# Side-chain preferences of a minibinder against a bacterial monooxygenase

The surface covered by the binder comprised a helix, the loop following it and an adjoining strand of the antibiotic biosynthesis monooxygenase from Phyllobacterium sophorae.

Target sequence: MDVVVRTYSGKGAKELFSLLEERKSEIEELLRSTTGFVSYTLARSSESDGGLSMTVCEDKAGIEESVRMAKEWIAQNAAHIGADAPKVSLGTIIIHATK

Starting 90-residue minibinder: SNEEKEKEEYRKLLRNLLEQMEKVLKEIEELPDKEAVKELKKEFEELKEKFEKVLRKFESGDLSGVREEIRELYMESGDINTAVSKKKSQ

Here is the predicted structure of the unmutated complex.
Amino acid sequence: MDVVVRTYSGKGAKELFSLLEERKSEIEELLRSTTGFVSYTLARSSESDGGLSMTVCEDKAGIEESVRMAKEWIAQNAAHIGADAPKVSLGTIIIHATK
Amino acid sequence: SNEEKEKEEYRKLLRNLLEQMEKVLKEIEELPDKEAVKELKKEFEELKEKFEKVLRKFESGDLSGVREEIRELYMESGDINTAVSKKKSQ
């Protein structure tokens, strides 16, 4: 299993997360369609106007697909906000525990 | 009119894209790996050339396909941004 974290801060991050929350059903459907989808978490930062997303997939190919789909959605639906590009962090999962 | 609203929308999108691209370039230049800087600046120059072609088309009053071209430029800018993030983590 693999993970990507996309961290948004600076210009437009507050407005972007407001839009993502408003369109959350669409975002959930989009990410669930990713090959090998495992989980998706979208969270506002407690300390700033931005936040992060965390996507888990069965393999790196699913992660790459999820990144492309997220970029496509933003380019199509949120380009007017002019948000700064996210910091992108990739990893191989060592522990993935859920209730 | 619909065309005037479309022009105003595209102008805003192009300005936002340019601002994002300028910040991505700044992050490229701050990388400690000078070979990575060279490689990513080459990719950035190719993106900049495409941006300028779309901008000239838009400024000439030709709106055909411009929204899709802008979307593609956002995708390419995002690809470079991802590559910068990967280099920072190495």

The binder's first helix lay against the end of the target helix and the loop, from A79 to A85. Its third helix ran from the target's helical face (K71, A75, A79) to the strand bearing V88 and L90. All structures and binding effects described here were computed, and experiments would be needed to confirm them. Each candidate was made by mutating the running best, initially the starting binder, and was compared with it.

## 1. Position 74

The first candidate changed Y to E at position 74, where the tyrosine rested against target A75 and A79 and hydrogen-bonded to the A79 backbone. The mutation was predicted to be very harmful. No reliable complex emerged, probably because a short, charged side chain suited the alanine patch poorly.

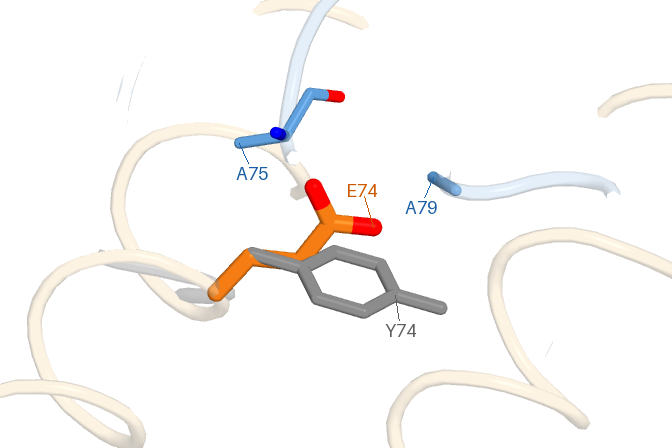
Y to E at position 74, overlaid on the earlier pose, with the old side chain gray, the new one orange and target A75 and A79 blue. Each close-up shows one of several predicted models, with close polar atoms joined by dashes; a bond that most other predictions lack is treated as absent in the text.

## 2. Positions 12, 20 and 85

This candidate combined K to Q at position 12, Q to E at position 20 and S to R at position 85. K12 grazed target H80, while Q20 and S85 hydrogen-bonded to the target backbone at A83 and V88, respectively. It was far inferior by the score and could not be placed reliably. Glutamate may have lacked a needed hydrogen-bond donor, although its effect was not isolated.

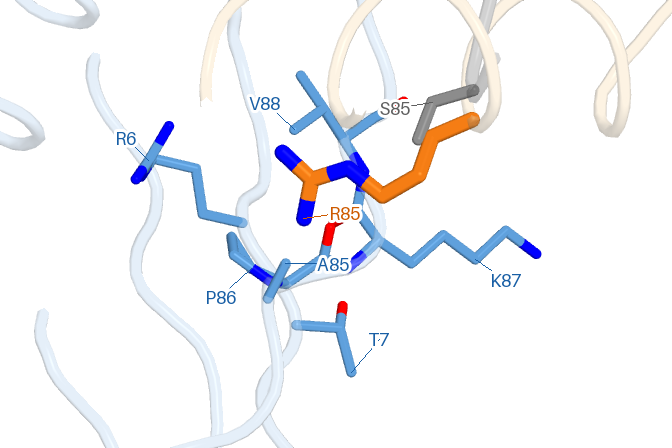
S to R at position 85, overlaid on the earlier pose near target R6, K87 and V88.

## 3. Positions 2, 74 and 85

N to Q at position 2, away from the interface, accompanied Y to F at position 74 and S to Q at position 85, whose original residues bonded to the target backbone at A79 and V88. The combination was predicted to be strongly harmful. F74 stayed on the alanine patch and Q85 met target K87 and V88, but both hydrogen bonds disappeared, a possible source of the loss.

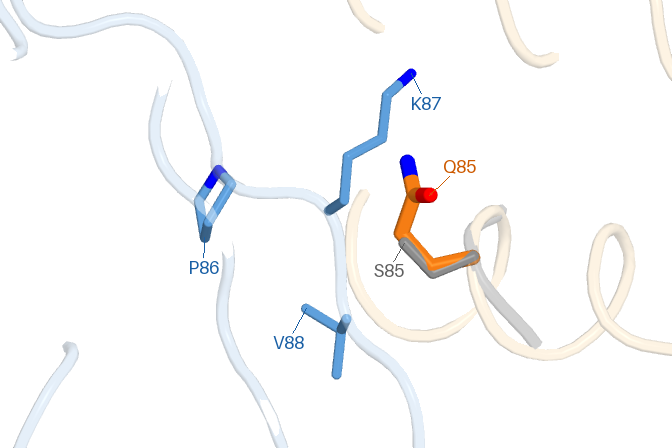
S to Q at position 85, with target P86, K87 and V88.

## 4. Position 12

K to R at position 12 replaced a residue that only brushed target H80. The change was predicted to be harmless but offered no gain, and was not retained. Arginine leaned against H80 and hydrogen-bonded to its backbone, so added contacts did not necessarily mean improvement.

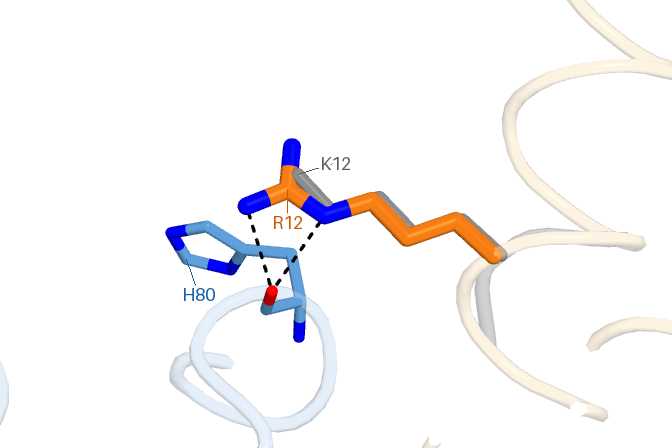
K to R at position 12, beside target H80.

## 5. Positions 12, 19 and 78

The mutations were K to E at position 12, E to K at position 19 and G to N at position 78. E19 formed a salt bridge with target K11, while K12 and G78 lightly touched target H80 and K71. By the score this candidate was much inferior, and its placement was uncertain. Repulsion from K11 or crowding where glycine had been could have contributed.

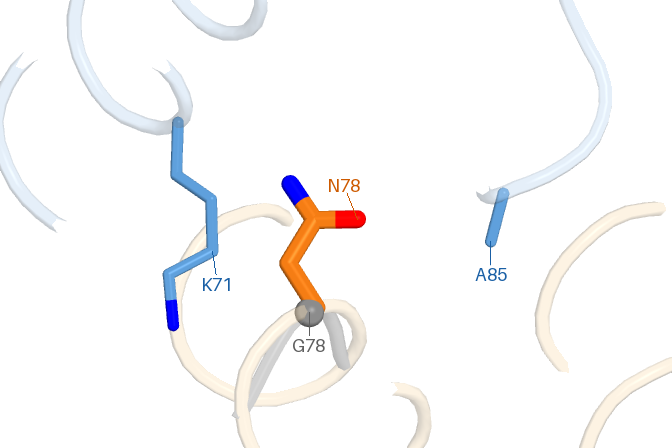
G to N at position 78, overlaid on the earlier pose near target K71 and A85.

## 6. Position 67

R to I at position 67 removed an arginine that hydrogen-bonded to the backbone of target A75 and Q76. The result was inferior by the score. Isoleucine made no lasting contact, presumably because it lacked arginine's reach and donor groups.

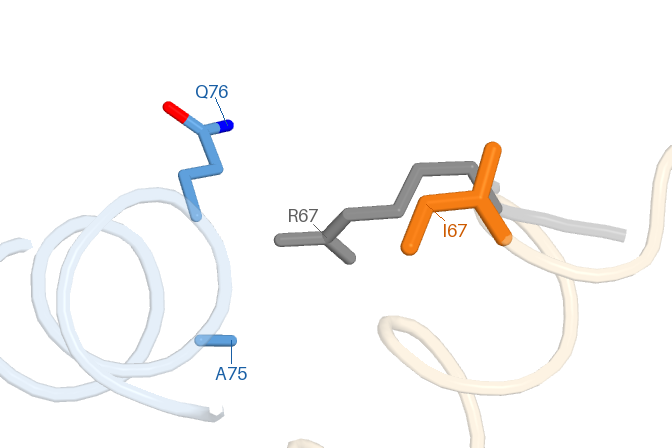
R to I at position 67, with target A75 and Q76.

## 7. Positions 67, 76 and 85

R to K at position 67 altered the same arginine, alongside E to H at position 76, off the interface, and S to Q at position 85, facing target V88. Together they were predicted to be harmful. Neither K67 nor H76 engaged the target steadily, while Q85 lay against target K87 and V88. Positive charge alone apparently could not preserve the arginine's bonds.

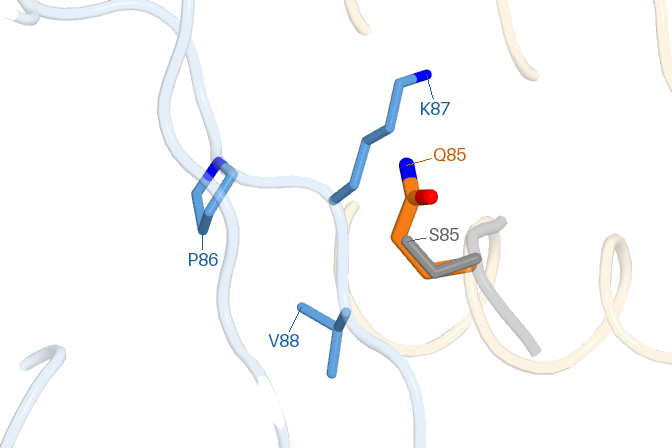
S to Q at position 85, beside target P86, K87 and V88.

## 8. Positions 13, 16 and 75

This candidate carried L to Q at position 13, N to S at position 16 and M to Q at position 75. L13 covered target A79 and H80, N16 bonded to their backbone, and M75 lay across target K71, E72 and A75. It proved far inferior by the score. No dependable binding mode was found, plausibly because two nonpolar contacts became polar while a hydrogen-bonding side chain was shortened.

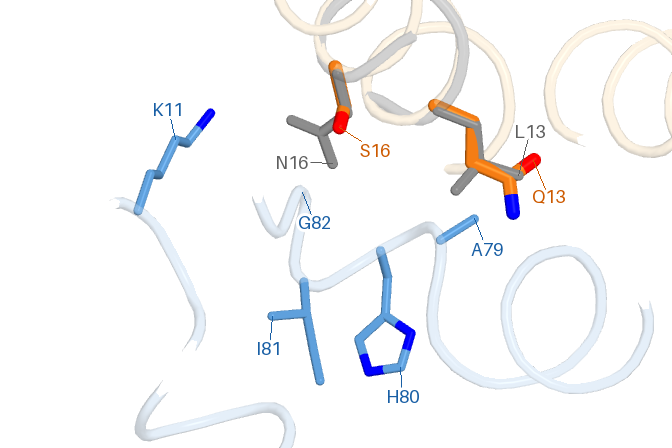
L to Q at position 13 and N to S at position 16, overlaid on the earlier pose near target A79, H80 and G82.

## 9. Position 82

T to D at position 82 replaced a threonine in marginal contact with target V67, K71 and V88. The mutation was predicted to be helpful, and this candidate became the running best. Aspartate formed a salt bridge with K71, already a partner of binder D79, suggesting that this region welcomed more negative charge.

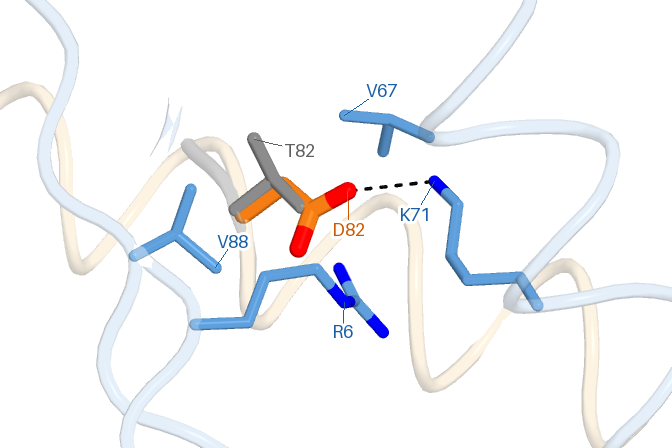
T to D at position 82, with target R6, V67, K71 and V88.

## 10. Position 85

S to R at position 85 alone replaced the serine bonded to the backbone of target V88. It was predicted to be severely harmful, leaving no trustworthy pose. A long cation may have been unwelcome near target R6 and K87, which could also help explain candidate 2.

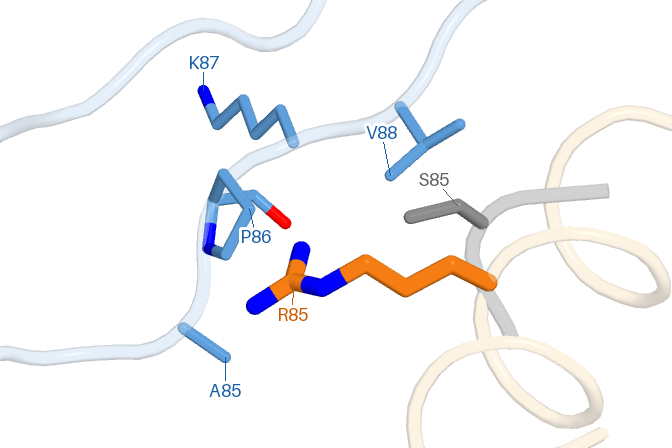
S to R at position 85, with target A85 through V88.

## 11. Position 13

L to A at position 13 trimmed the leucine covering target A79 and H80. The candidate was markedly inferior by the score. Alanine scarcely reached A79, and binder R67 lost its hydrogen bonds to the target, suggesting that leucine's bulk helped seat both binder helices.

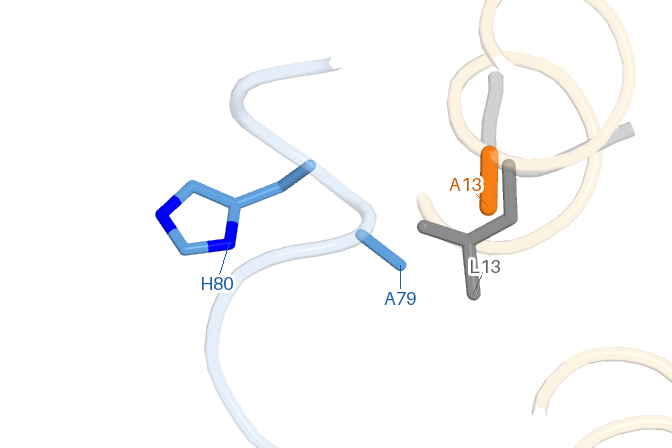
L to A at position 13, with target A79 and H80.

## 12. Positions 19, 75 and 85

E to W at position 19, M to D at position 75 and S to W at position 85 altered contacts with target K11, the target helix and target V88, respectively. The set was predicted to be very harmful, and the binder found no convincing placement. A lost salt bridge, an acid near target E72 and excess bulk at the strand were all possible causes.

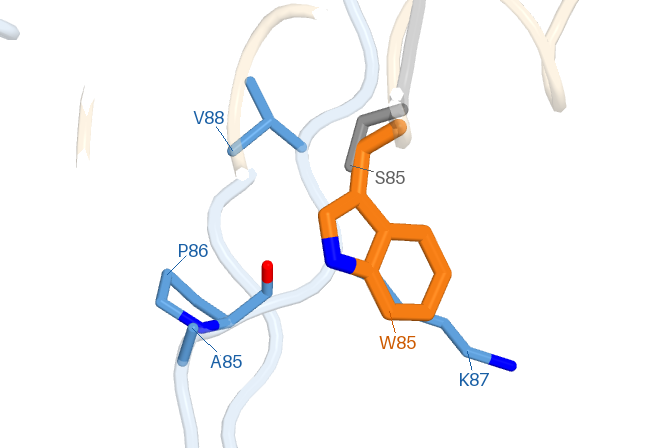
S to W at position 85, overlaid on the earlier pose beside target A85 through V88.

## 13. Positions 79, 82 and 85

D to H at position 79 and D to I at position 82 replaced both acidic partners of target K71, while S to G at position 85 removed the side chain facing target V88. This candidate was far inferior by the score, with no well-defined complex. Lost charge pairing probably contributed, though glycine might also have loosened the helix.

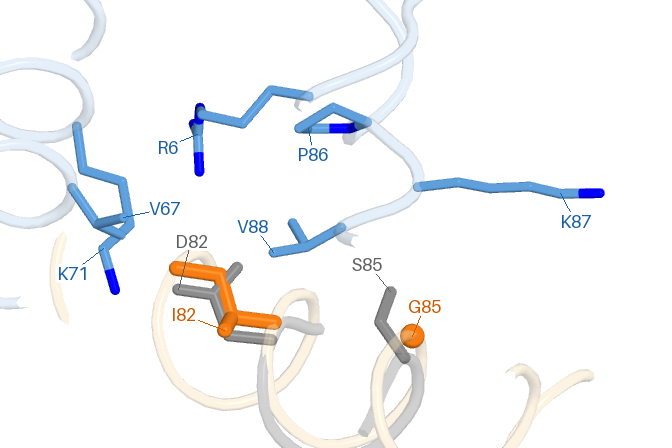
D to I at position 82 and S to G at position 85, overlaid on the earlier pose near target R6, K71 and V88.

## 14. Positions 74, 85 and 86

Y to F at position 74, S to Q at position 85 and K to I at position 86 changed residues touching the target's alanine patch, V88 and L90, respectively. Superior by the score, the candidate became the running best. F74 kept the patch covered, Q85 met target K87 and V88, and I86 gave L90 a nonpolar partner. The first two mutations had also appeared in candidate 3, making isoleucine a plausible contributor, but differences at binder positions 2 and 82 prevented firm attribution.

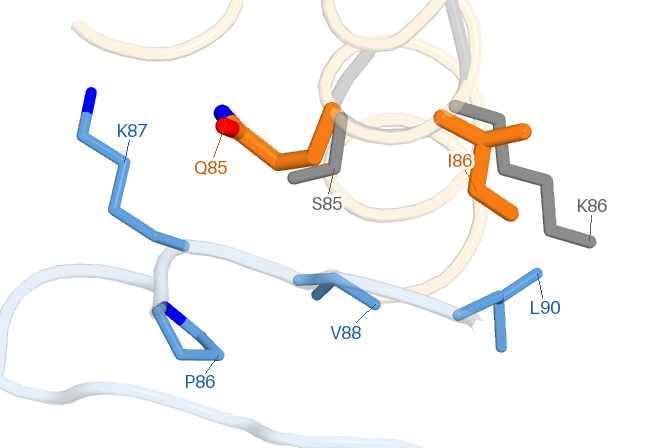
S to Q at position 85 and K to I at position 86, with target K87, V88 and L90.

## 15. Position 71

R to V at position 71 shortened a residue lying against target A75 and Q76. The score was essentially unchanged, so arginine stayed. Valine kept both contacts, implying that charge was dispensable here. Binder R67 lost its hydrogen bonds, perhaps offset by a new contact between binder M75 and target R68.

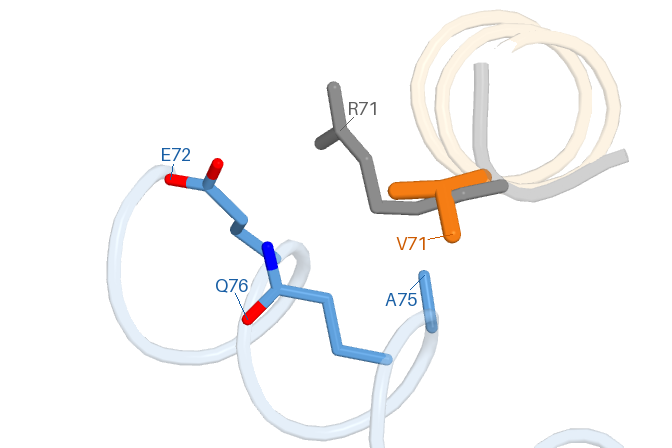
R to V at position 71, with target E72, A75 and Q76.

## 16. Positions 23, 74 and 81

The mutations were K to Y at position 23, F to M at position 74 and N to L at position 81. K23 paired with target D84, F74 covered the alanine patch, and N81 bonded to the backbone of target P86. The combination was predicted to be highly harmful. M74 still reached both alanines, but Y23 and L81 largely disengaged and binder D82 lost a salt bridge to target R6, making lost polar contacts a likely cause.

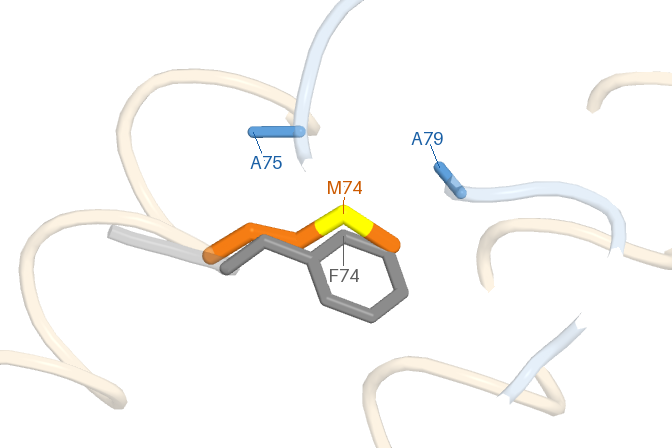
F to M at position 74, with target A75 and A79.

## 17. Positions 23, 74 and 86

K to Y at position 23, F to V at position 74 and I to E at position 86 replaced partners of target D84, the alanine patch and L90. By the score, the candidate was greatly inferior. Y23 touched target D84 and A85 without a salt bridge, V74 no longer reached target A79, and E86 left L90. Any of these losses might have mattered.

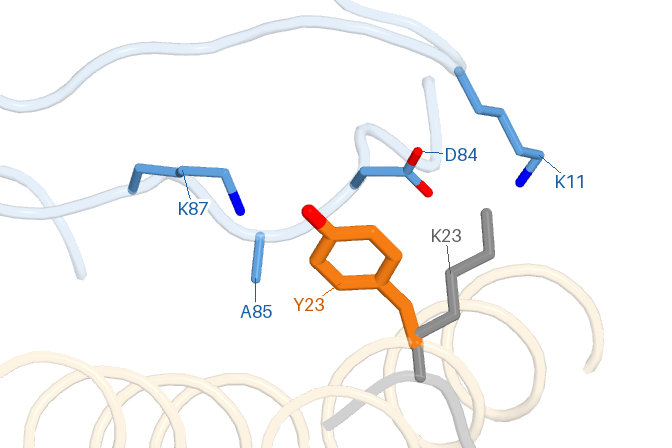
K to Y at position 23, with target K11, D84, A85 and K87.

## The final design and the target's preferences

Candidate 14 was the overall best, far superior to the start by the score and with a confidently predicted interface. It carried Y to F at position 74, T to D at position 82, S to Q at position 85 and K to I at position 86.

Final sequence: SNEEKEKEEYRKLLRNLLEQMEKVLKEIEELPDKEAVKELKKEFEELKEKFEKVLRKFESGDLSGVREEIRELFMESGDINDAVQIKKSQ

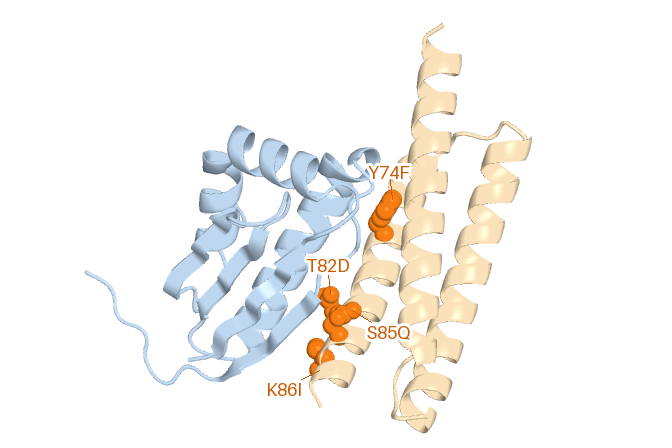
The final complex, with the target pale blue, the binder pale orange and side chains differing from the start as orange spheres.

The predictions favored nonpolar bulk around target A75, A79 and H80, supplied by binder L13, M75 and an aromatic ring at position 74. They also favored acids at binder positions 79 and 82, facing target K71 and, for the latter, R6. Single mutations supported L13, D82 and, in the starting design, R67, whereas positions 12 and 71 tolerated the substitutions tried. Support for M75, for nonpolar I86 beside Q85, for the salt bridges of E19 and K23, and for the amides N16, Q20 and N81 came only from combined mutations of the binder. The clearest changes to avoid, by these predictions, were glutamate at position 74, alanine at position 13 and arginine at position 85.